The site on glutathione transferase posed a problem of mixed chemistry. Helical leucines, valine, methionine and phenylalanine offered a greasy surface, while a neighboring loop displayed both positive and negative charges along with exposed backbone. A binder had to cover the nonpolar part without leaving polar groups stripped of water and short of partners.

Target sequence: MLIVHHLGISQSERILWLCEELEIPYQLVRYDRDPETRLAPAEYKALHPFGTAPVIADGDVLLAESGAIVDYIIAKYGNNRFTLKADHPNFADYLFWSHFANGSMVPAMLVDLVANLLAKDMQSENPVVNTLRQRTIRAMDLAEKHLSTNEYFAGSEFTSADIMMVFPLTTMRAFSKLDLGSYPNIRAYLKRIGARSGYQRAMKKGDPDFTPLLD

Starting minibinder, 91 residues: MTEEEIKERVKKVAEKHGLKVLQIVIREKSEENVEAVAAFLASQFTDDPELAKKLNKDVKKEIKDSGFDVSPDFKVFIFLEGGSVIIVIVI

Backbone model:
């Protein structure tokens, strides 16, 4: 029995979305953030030694890391749907974007948020701060350019690269100043994502009071 | 009371919990997204939510008792990792 431990407003929305797109059975266990402090509850952090979201349980398997969980579910329950095989012409793009989300984009956004909050002069001439901020802008520019010629991140097909990339482009913007006004291809892409019934079901089940940030 | 004076009082509250204070930051809630960012980052970088909740309450009480000028709905966010703490006060 696949159990998905969903922390509200977190990366674990990816796992709900994957399960809904695959139309596979799973047990959803929802955890709300403390309404005053916004912290994850202690029982969520106790699920796994690293204490982060997402977390799944599957019999004797306890697994964290969004990318690992996505690969696990696709291989074990998803019949390798939403992947590209090594001989597909877009295989390298599929790999790049699948790993770019948490390897580069989310970390760059987190560094930018930390600098913004803890350094009052985010517009300062500090070259380290400026370099880190530029990485976030470069990530957005790269995604924007890529989506100018691609319907989805791995080309014409929806894949797990999209499962990984949508979170930093949407839900994470609840916490950032990133405006999509300069990014028409990302906005058009997110409109396509928002029209997917699997995405709609996942967001409604996981965070019913949250309006997805698609524009 | 000055920002430096309230920061010193807040630092003492955290030290009574056995915590090393790395930084205390005061921000105004009129600043765009500051409260949402602080909430999000606190949730990412807090390894002991129960201790963070206790500290949050004690810091709020100290600020209220001090007479430092804050809005009625001011917020405190605790970044607690490995016995070290950053405290963000949104006034």

All structures were predicted, and every effect on binding was computed from those models rather than measured.

In the starting model, the binder's second helix laid V37, A38, F40 and L41 against the nonpolar patch around target L113 and L117. Q23 and R27, on its first strand, hydrogen bonded to the target backbone nearby. K53 and K60, on its third helix, formed salt bridges with target D34 and E36. This design was the first baseline, and each mutant was built on the best design available at that point.

Bearing F40Y+I86F, the binder was predicted to bind less strongly than the baseline. Binder F40 had nestled among target L110, L113, M172 and F175, whereas tyrosine kept only L113 and F175. On the binder's third strand, position 86 met target L118 with either side chain. A hydroxyl may have suited the greasy pocket poorly, although the two mutations were not tested apart.

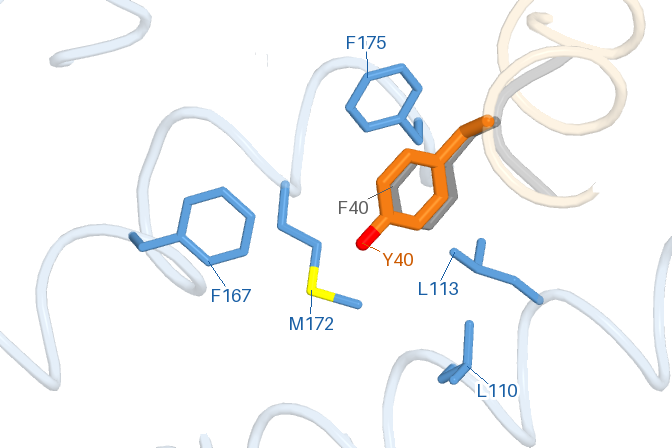
Binder mutation F40Y beside target L110, L113, M172 and F175, with the old side chain in gray, the new one in orange and target residues in blue. Each close-up shows one of several predicted models, with close polar atoms joined by dashes; the description keeps to bonds found in a majority of the models.

With Q23S+V37Y, the binder ranked below the baseline in predicted binding. Shortening binder Q23 removed its hydrogen bond to the backbone of target L118. Binder Y37 kept target L113 but left L117 for F175, S176 and K177, bonding to the K177 backbone, while binder N33 lost its bond to target S176. The new contacts apparently did not repay the losses.

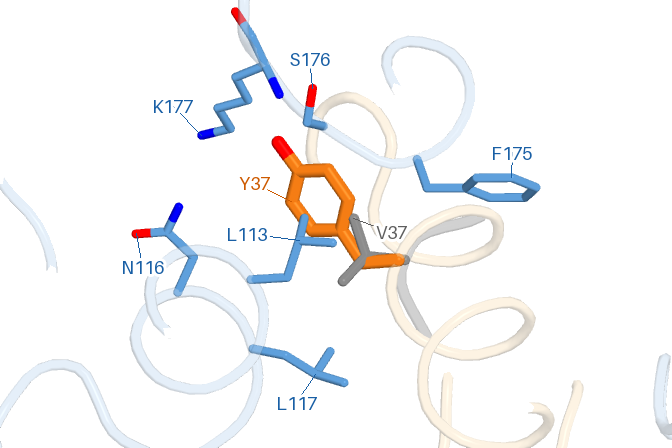
Binder mutation V37Y among target L113, L117, F175, S176 and K177.

The Q23W+A38I change seemed to hurt badly in the prediction. Binder Q23 had bonded to the backbone of target L118, and binder A38 had rested against target L117. The mutant could not be placed reliably on the target, so its contacts offered no explanation. Added bulk at either position was a possible cause.

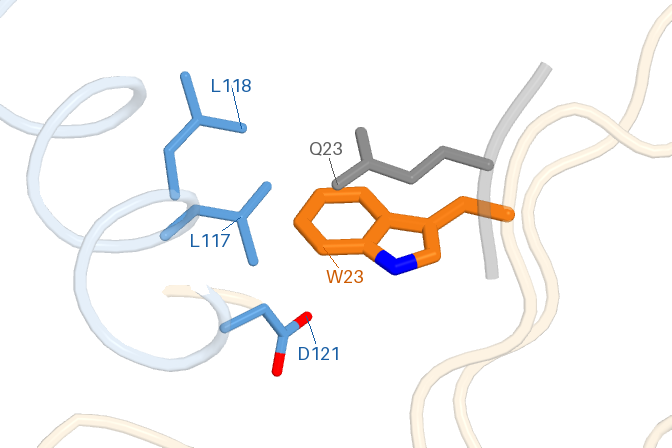
Binder mutation Q23W near target L117, L118 and D121.

Carrying L41F+E50Q, the binder was expected to bind more weakly. Binder L41 had spanned target L113, V114 and L117, but phenylalanine reached only V114. Position 50, on the third helix, only grazed target A42 before and after, and binder P49 gained a contact with that alanine. The rigid ring probably fitted this surface less well than leucine.

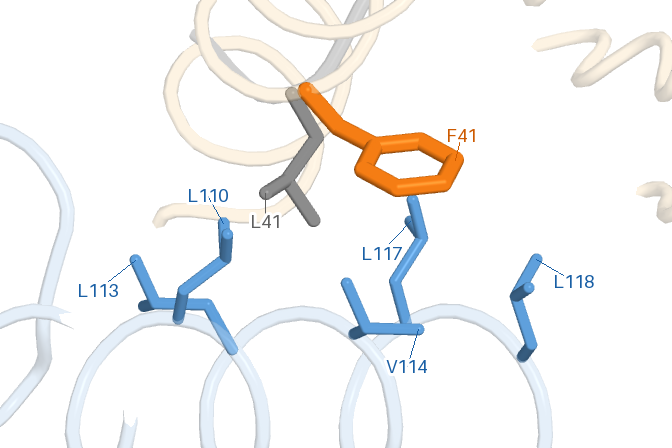
Binder mutation L41F facing target L113, V114 and L117.

With A36K+L41V, predicted binding was about level with the baseline, which was retained. Valine preserved the contacts of binder position 41 with target L113, V114 and L117, suggesting that a smaller aliphatic group could serve there. Position 36, on the second helix, stayed at the fringe of target A174 and F175, and binder K53 picked up target T37.

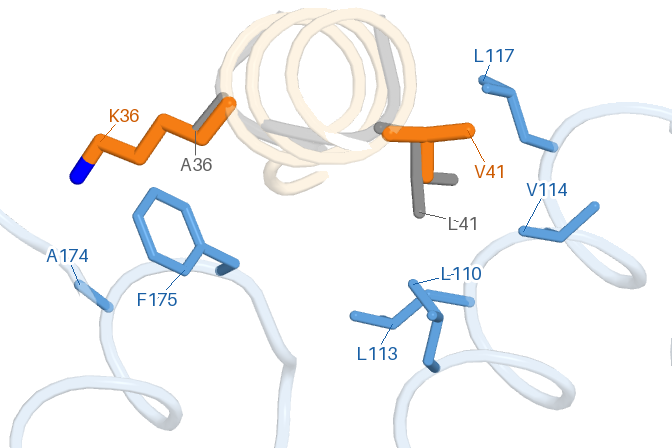
Binder mutations L41V+A36K with target L113, V114, L117, A174 and F175.

The V34Y+S43W change seemed to make little difference to computed binding. Both second-helix positions nevertheless gained contacts. Binder V34 had only brushed target L117, while tyrosine lay against target N116 and L117 and hydrogen bonded to K120. Binder W43 gave up serine's bond to target R33 and contact with L39 to reach target L7, A40, K45 and T52, adding a backbone hydrogen bond with K45. Binder R27 lost its bond to target N116. Gains and losses may have cancelled, and neither mutation was kept.

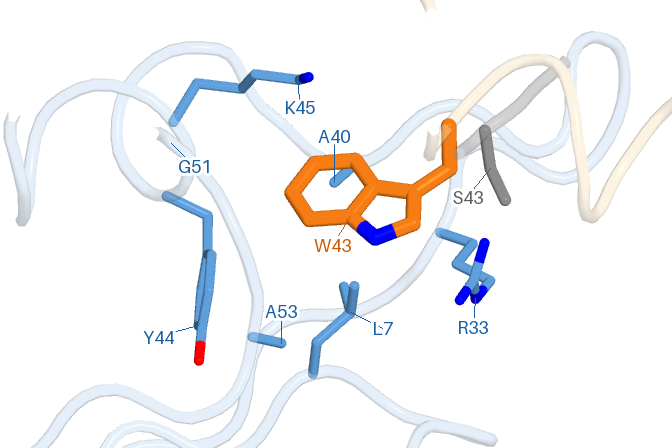
Binder mutation S43W among target L7, R33, A40 and K45.

Bearing S43D+K75R, the binder was predicted to bind more strongly, and this mutant became the baseline. Where serine had hydrogen bonded to target R33, aspartate formed salt bridges with target R33 and K45. It stayed against target L39 and added backbone-mediated hydrogen bonds with A40 and K45. On the second strand, binder K75 had lacked a stable partner, but arginine bonded to the backbone of target E36. Binder P49 also gained target L39 and A42, and binder K53 gained target T37. A carboxylate between two positive groups was a plausible source of the improvement, though arginine may have shared in it.

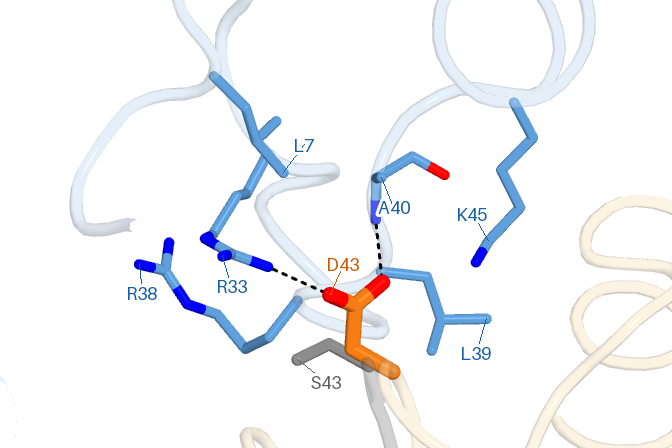
Binder mutation S43D with target R33, L39, A40 and K45.

With A38I+D43W, the binder fell far below the new baseline in predicted binding. Tryptophan touched target L7, S10, R33, T52 and A53 but could not form aspartate's salt bridges. Binder I38 still met target L117, while binder F45 lost target V114 and binder P49 lost target L39. Lost charge pairing and crowding at position 38 could both have contributed.

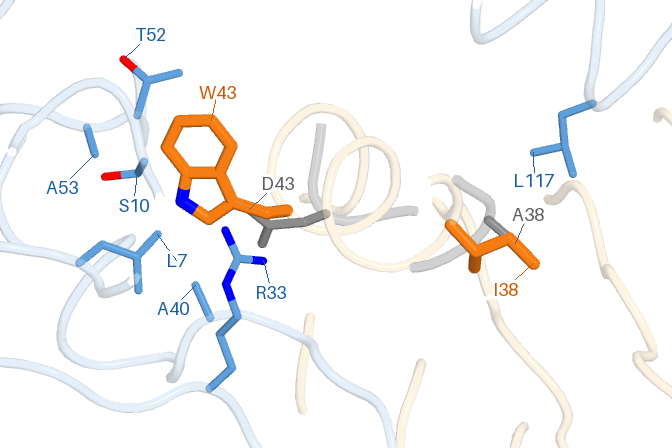
Binder mutations D43W+A38I with target L7, S10, R33, T52, A53 and L117.

The A52R+F77W change appeared to weaken modelled binding. Neither larger side chain found a firm partner: binder R52, on the third helix, remained at the edge of target L39, and binder W77, on the second strand, only skimmed target E36 and T37. Meanwhile binder T46 lost its hold on target L39 and K45, and binder F45 lost target V114. The cost therefore looked indirect.

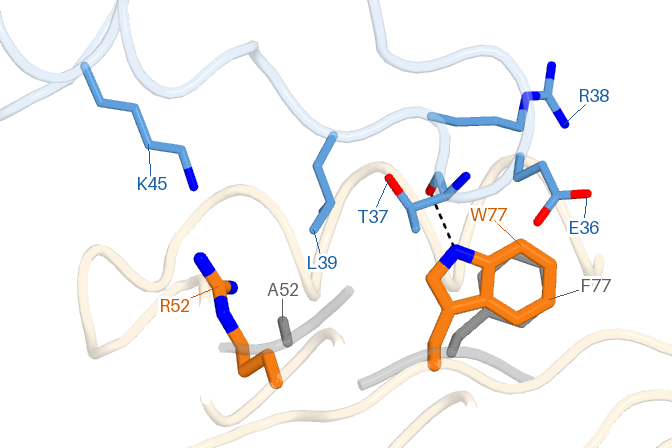
Binder mutations F77W+A52R near target E36, T37 and L39.

Carrying K53Y+F77Y, the binder was computed to bind less strongly. Binder Y53 stayed against target T37 but gave up lysine's salt bridge with target D34, and binder Y77 made only glancing contact with target T37 and R38. The bridge from binder E31 to target K120 also disappeared. A new bond from binder R75 to the backbone of target P35 apparently could not offset the lost charge pairs.

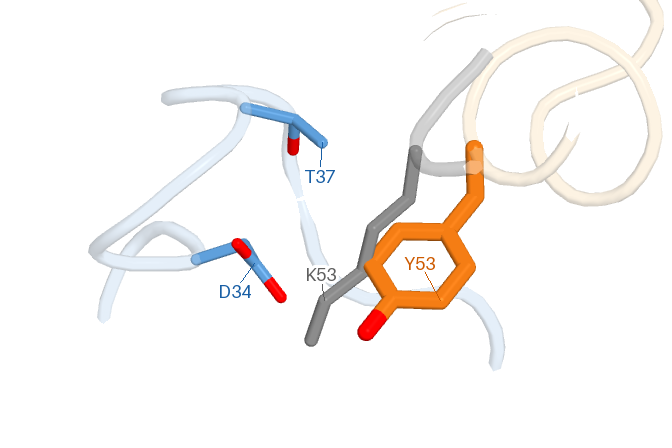
Binder mutation K53Y beside target D34 and T37.

With A38F+N56H, the binder was predicted to rank far below the baseline. Phenylalanine still touched target L117, and histidine, on the third helix, settled more closely against target T37 than asparagine had. However, binder Q23 lost its bond to target L118, and binder P49 and K53 lost target L39 and T37, respectively. A large group at position 38 may have pushed the surfaces apart.

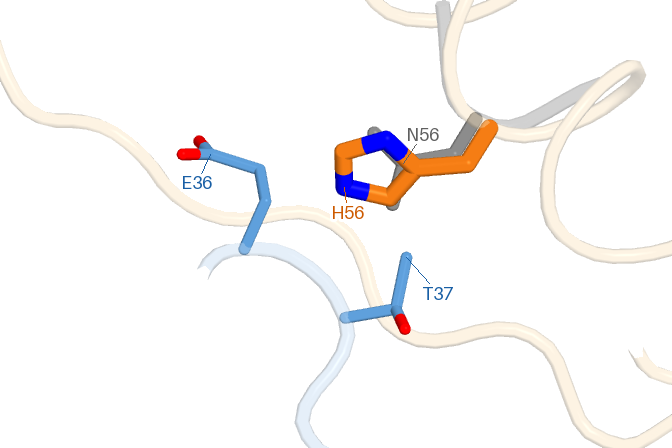
Binder mutation N56H beside target E36 and T37.

The V37T+P49V change seemed to help predicted binding, and both mutations entered the baseline. Threonine, similar to valine in shape, kept the contacts with target L113 and L117 and added a hydrogen bond to the backbone of target F175. On the third helix, binder V49 touched target L39, A42 and K45, as proline had. Binder N33 gained packing against target S176, while binder K53 lost target T37. Adding a polar bond without adding bulk was an attractive explanation, but an effect of replacing proline could not be excluded.

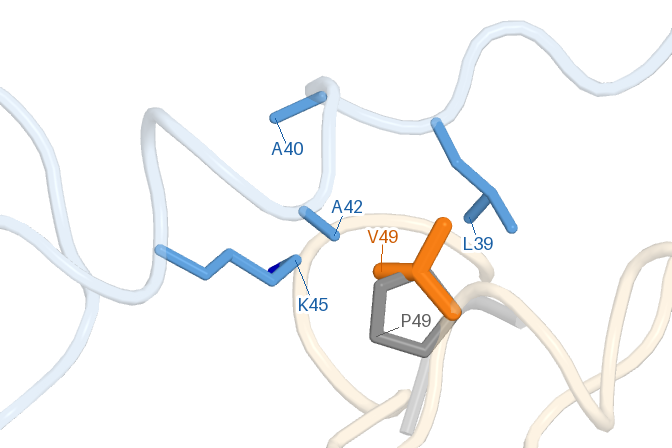
Binder mutation P49V with target L39, A42 and K45.

Bearing A39V+F40V, the binder was predicted to bind far less strongly. Position 39, on the second helix, still met target R38. Valine at binder position 40 kept target F175 but no longer reached L113 or M172. Binder E32, N33 and A38 also lost packing against target K177, S176 and L117, respectively. Removing the ring probably left the pocket underfilled, and the larger residue at 39 may have added strain.

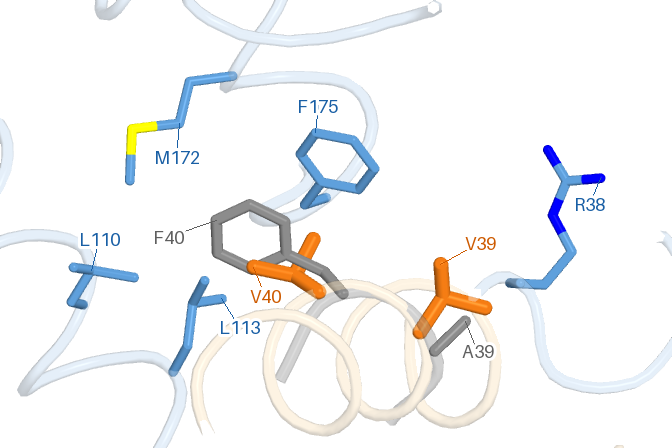
Binder mutations F40V+A39V with target R38, L113, M172 and F175.

With A36G+F79L, the binder ranked above the baseline in computed binding and replaced it. Both side chains became smaller. Binder G36 remained only marginally near target F175, and binder L79, on the second strand, gave up phenylalanine's contact with target L117. Binder R27 gained a contact with target K120. These contacts did not readily explain the improvement.

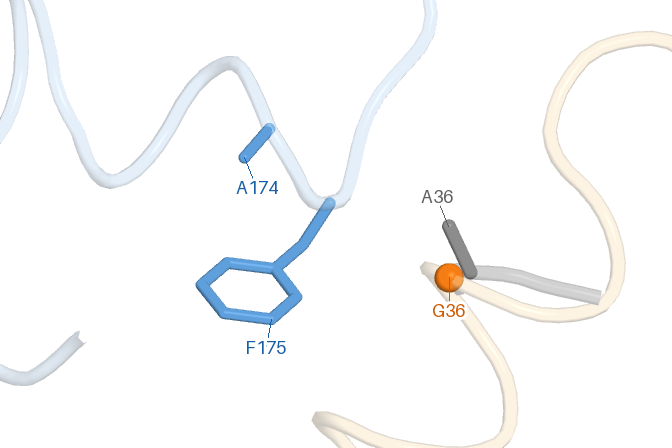
Binder mutation A36G near target A174 and F175.

The A38L+A39V change seemed to hurt predicted binding severely. Binder L38 still touched target L117, and binder V39 reached target F175 as well as R38. Although binder F40 gained target L110, binder Q23 and R27 lost their bonds to the backbone of target L118 and N116, and binder D43 lost target L39. As with earlier enlargements of these alanines, the helix may have been unable to seat properly.

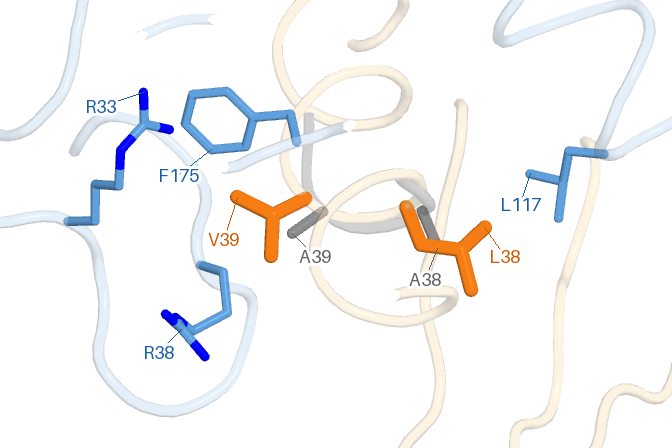
Binder mutations A39V+A38L with target R33, R38, L117 and F175.

Carrying T37I+T46V, the binder was expected to bind less strongly than the baseline. Binder I37 kept target L113 and L117 and reached K177, but lost the bond to the backbone of target F175. In the loop after the second helix, binder V46 kept target L39 but lost the backbone hydrogen bond with target K45. Nonpolar contact survived at both positions, pointing to the lost hydrogen bonds as the likely cost.

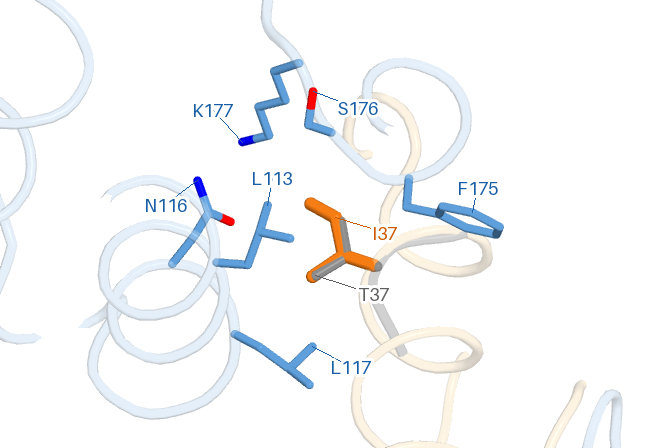
Binder mutation T37I among target L113, L117, F175 and K177.

The best design overall carried A36G+V37T+S43D+P49V+K75R+F79L. Its predicted binding was far better than that of the start, and its interface was modelled with confidence.

Final sequence: MTEEEIKERVKKVAEKHGLKVLQIVIREKSEENVEGTAAFLADQFTDDVELAKKLNKDVKKEIKDSGFDVSPDFRVFILLEGGSVIIVIVI

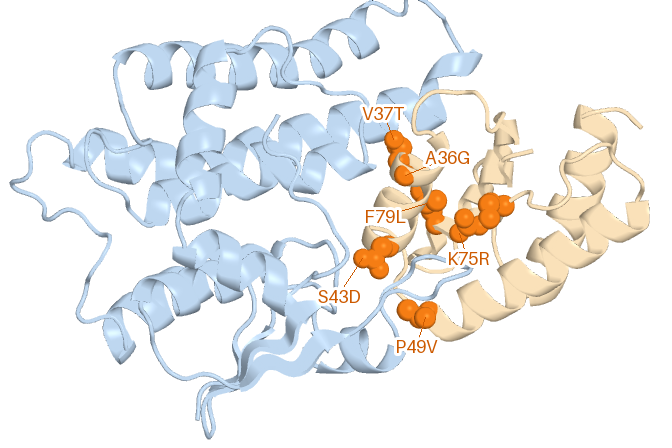
The whole final complex, with the target in pale blue, the binder in pale orange and side chains that differ from the start as orange spheres.

Taken together, the predictions favored a closely fitted second helix on the nonpolar patch. That meant phenylalanine at binder position 40 against target L113, M172 and F175, leucine or valine at 41 against target L113, V114 and L117, and small alanines at binder positions 38 and 39. Threonine at binder position 37 combined packing with a bond to the target backbone, and binder I86 and V88 covered target L118 and L117.

Around that core, the favored designs matched charges and satisfied exposed backbone. Binder D43 paired with target R33 and K45, while binder K53, K60 and E31 paired with target D34, E36 and K120, respectively. Binder Q23, R27, N33, T46 and R75 supplied hydrogen bonds involving backbone. Because mutations came in pairs, individual preferences remained inferences, especially for binder G36, V49 and L79. The predictions disfavored mutants that enlarged binder position 38 or 39, replaced F40, put a ring at 37 or 41, or traded away an established salt bridge for bulk.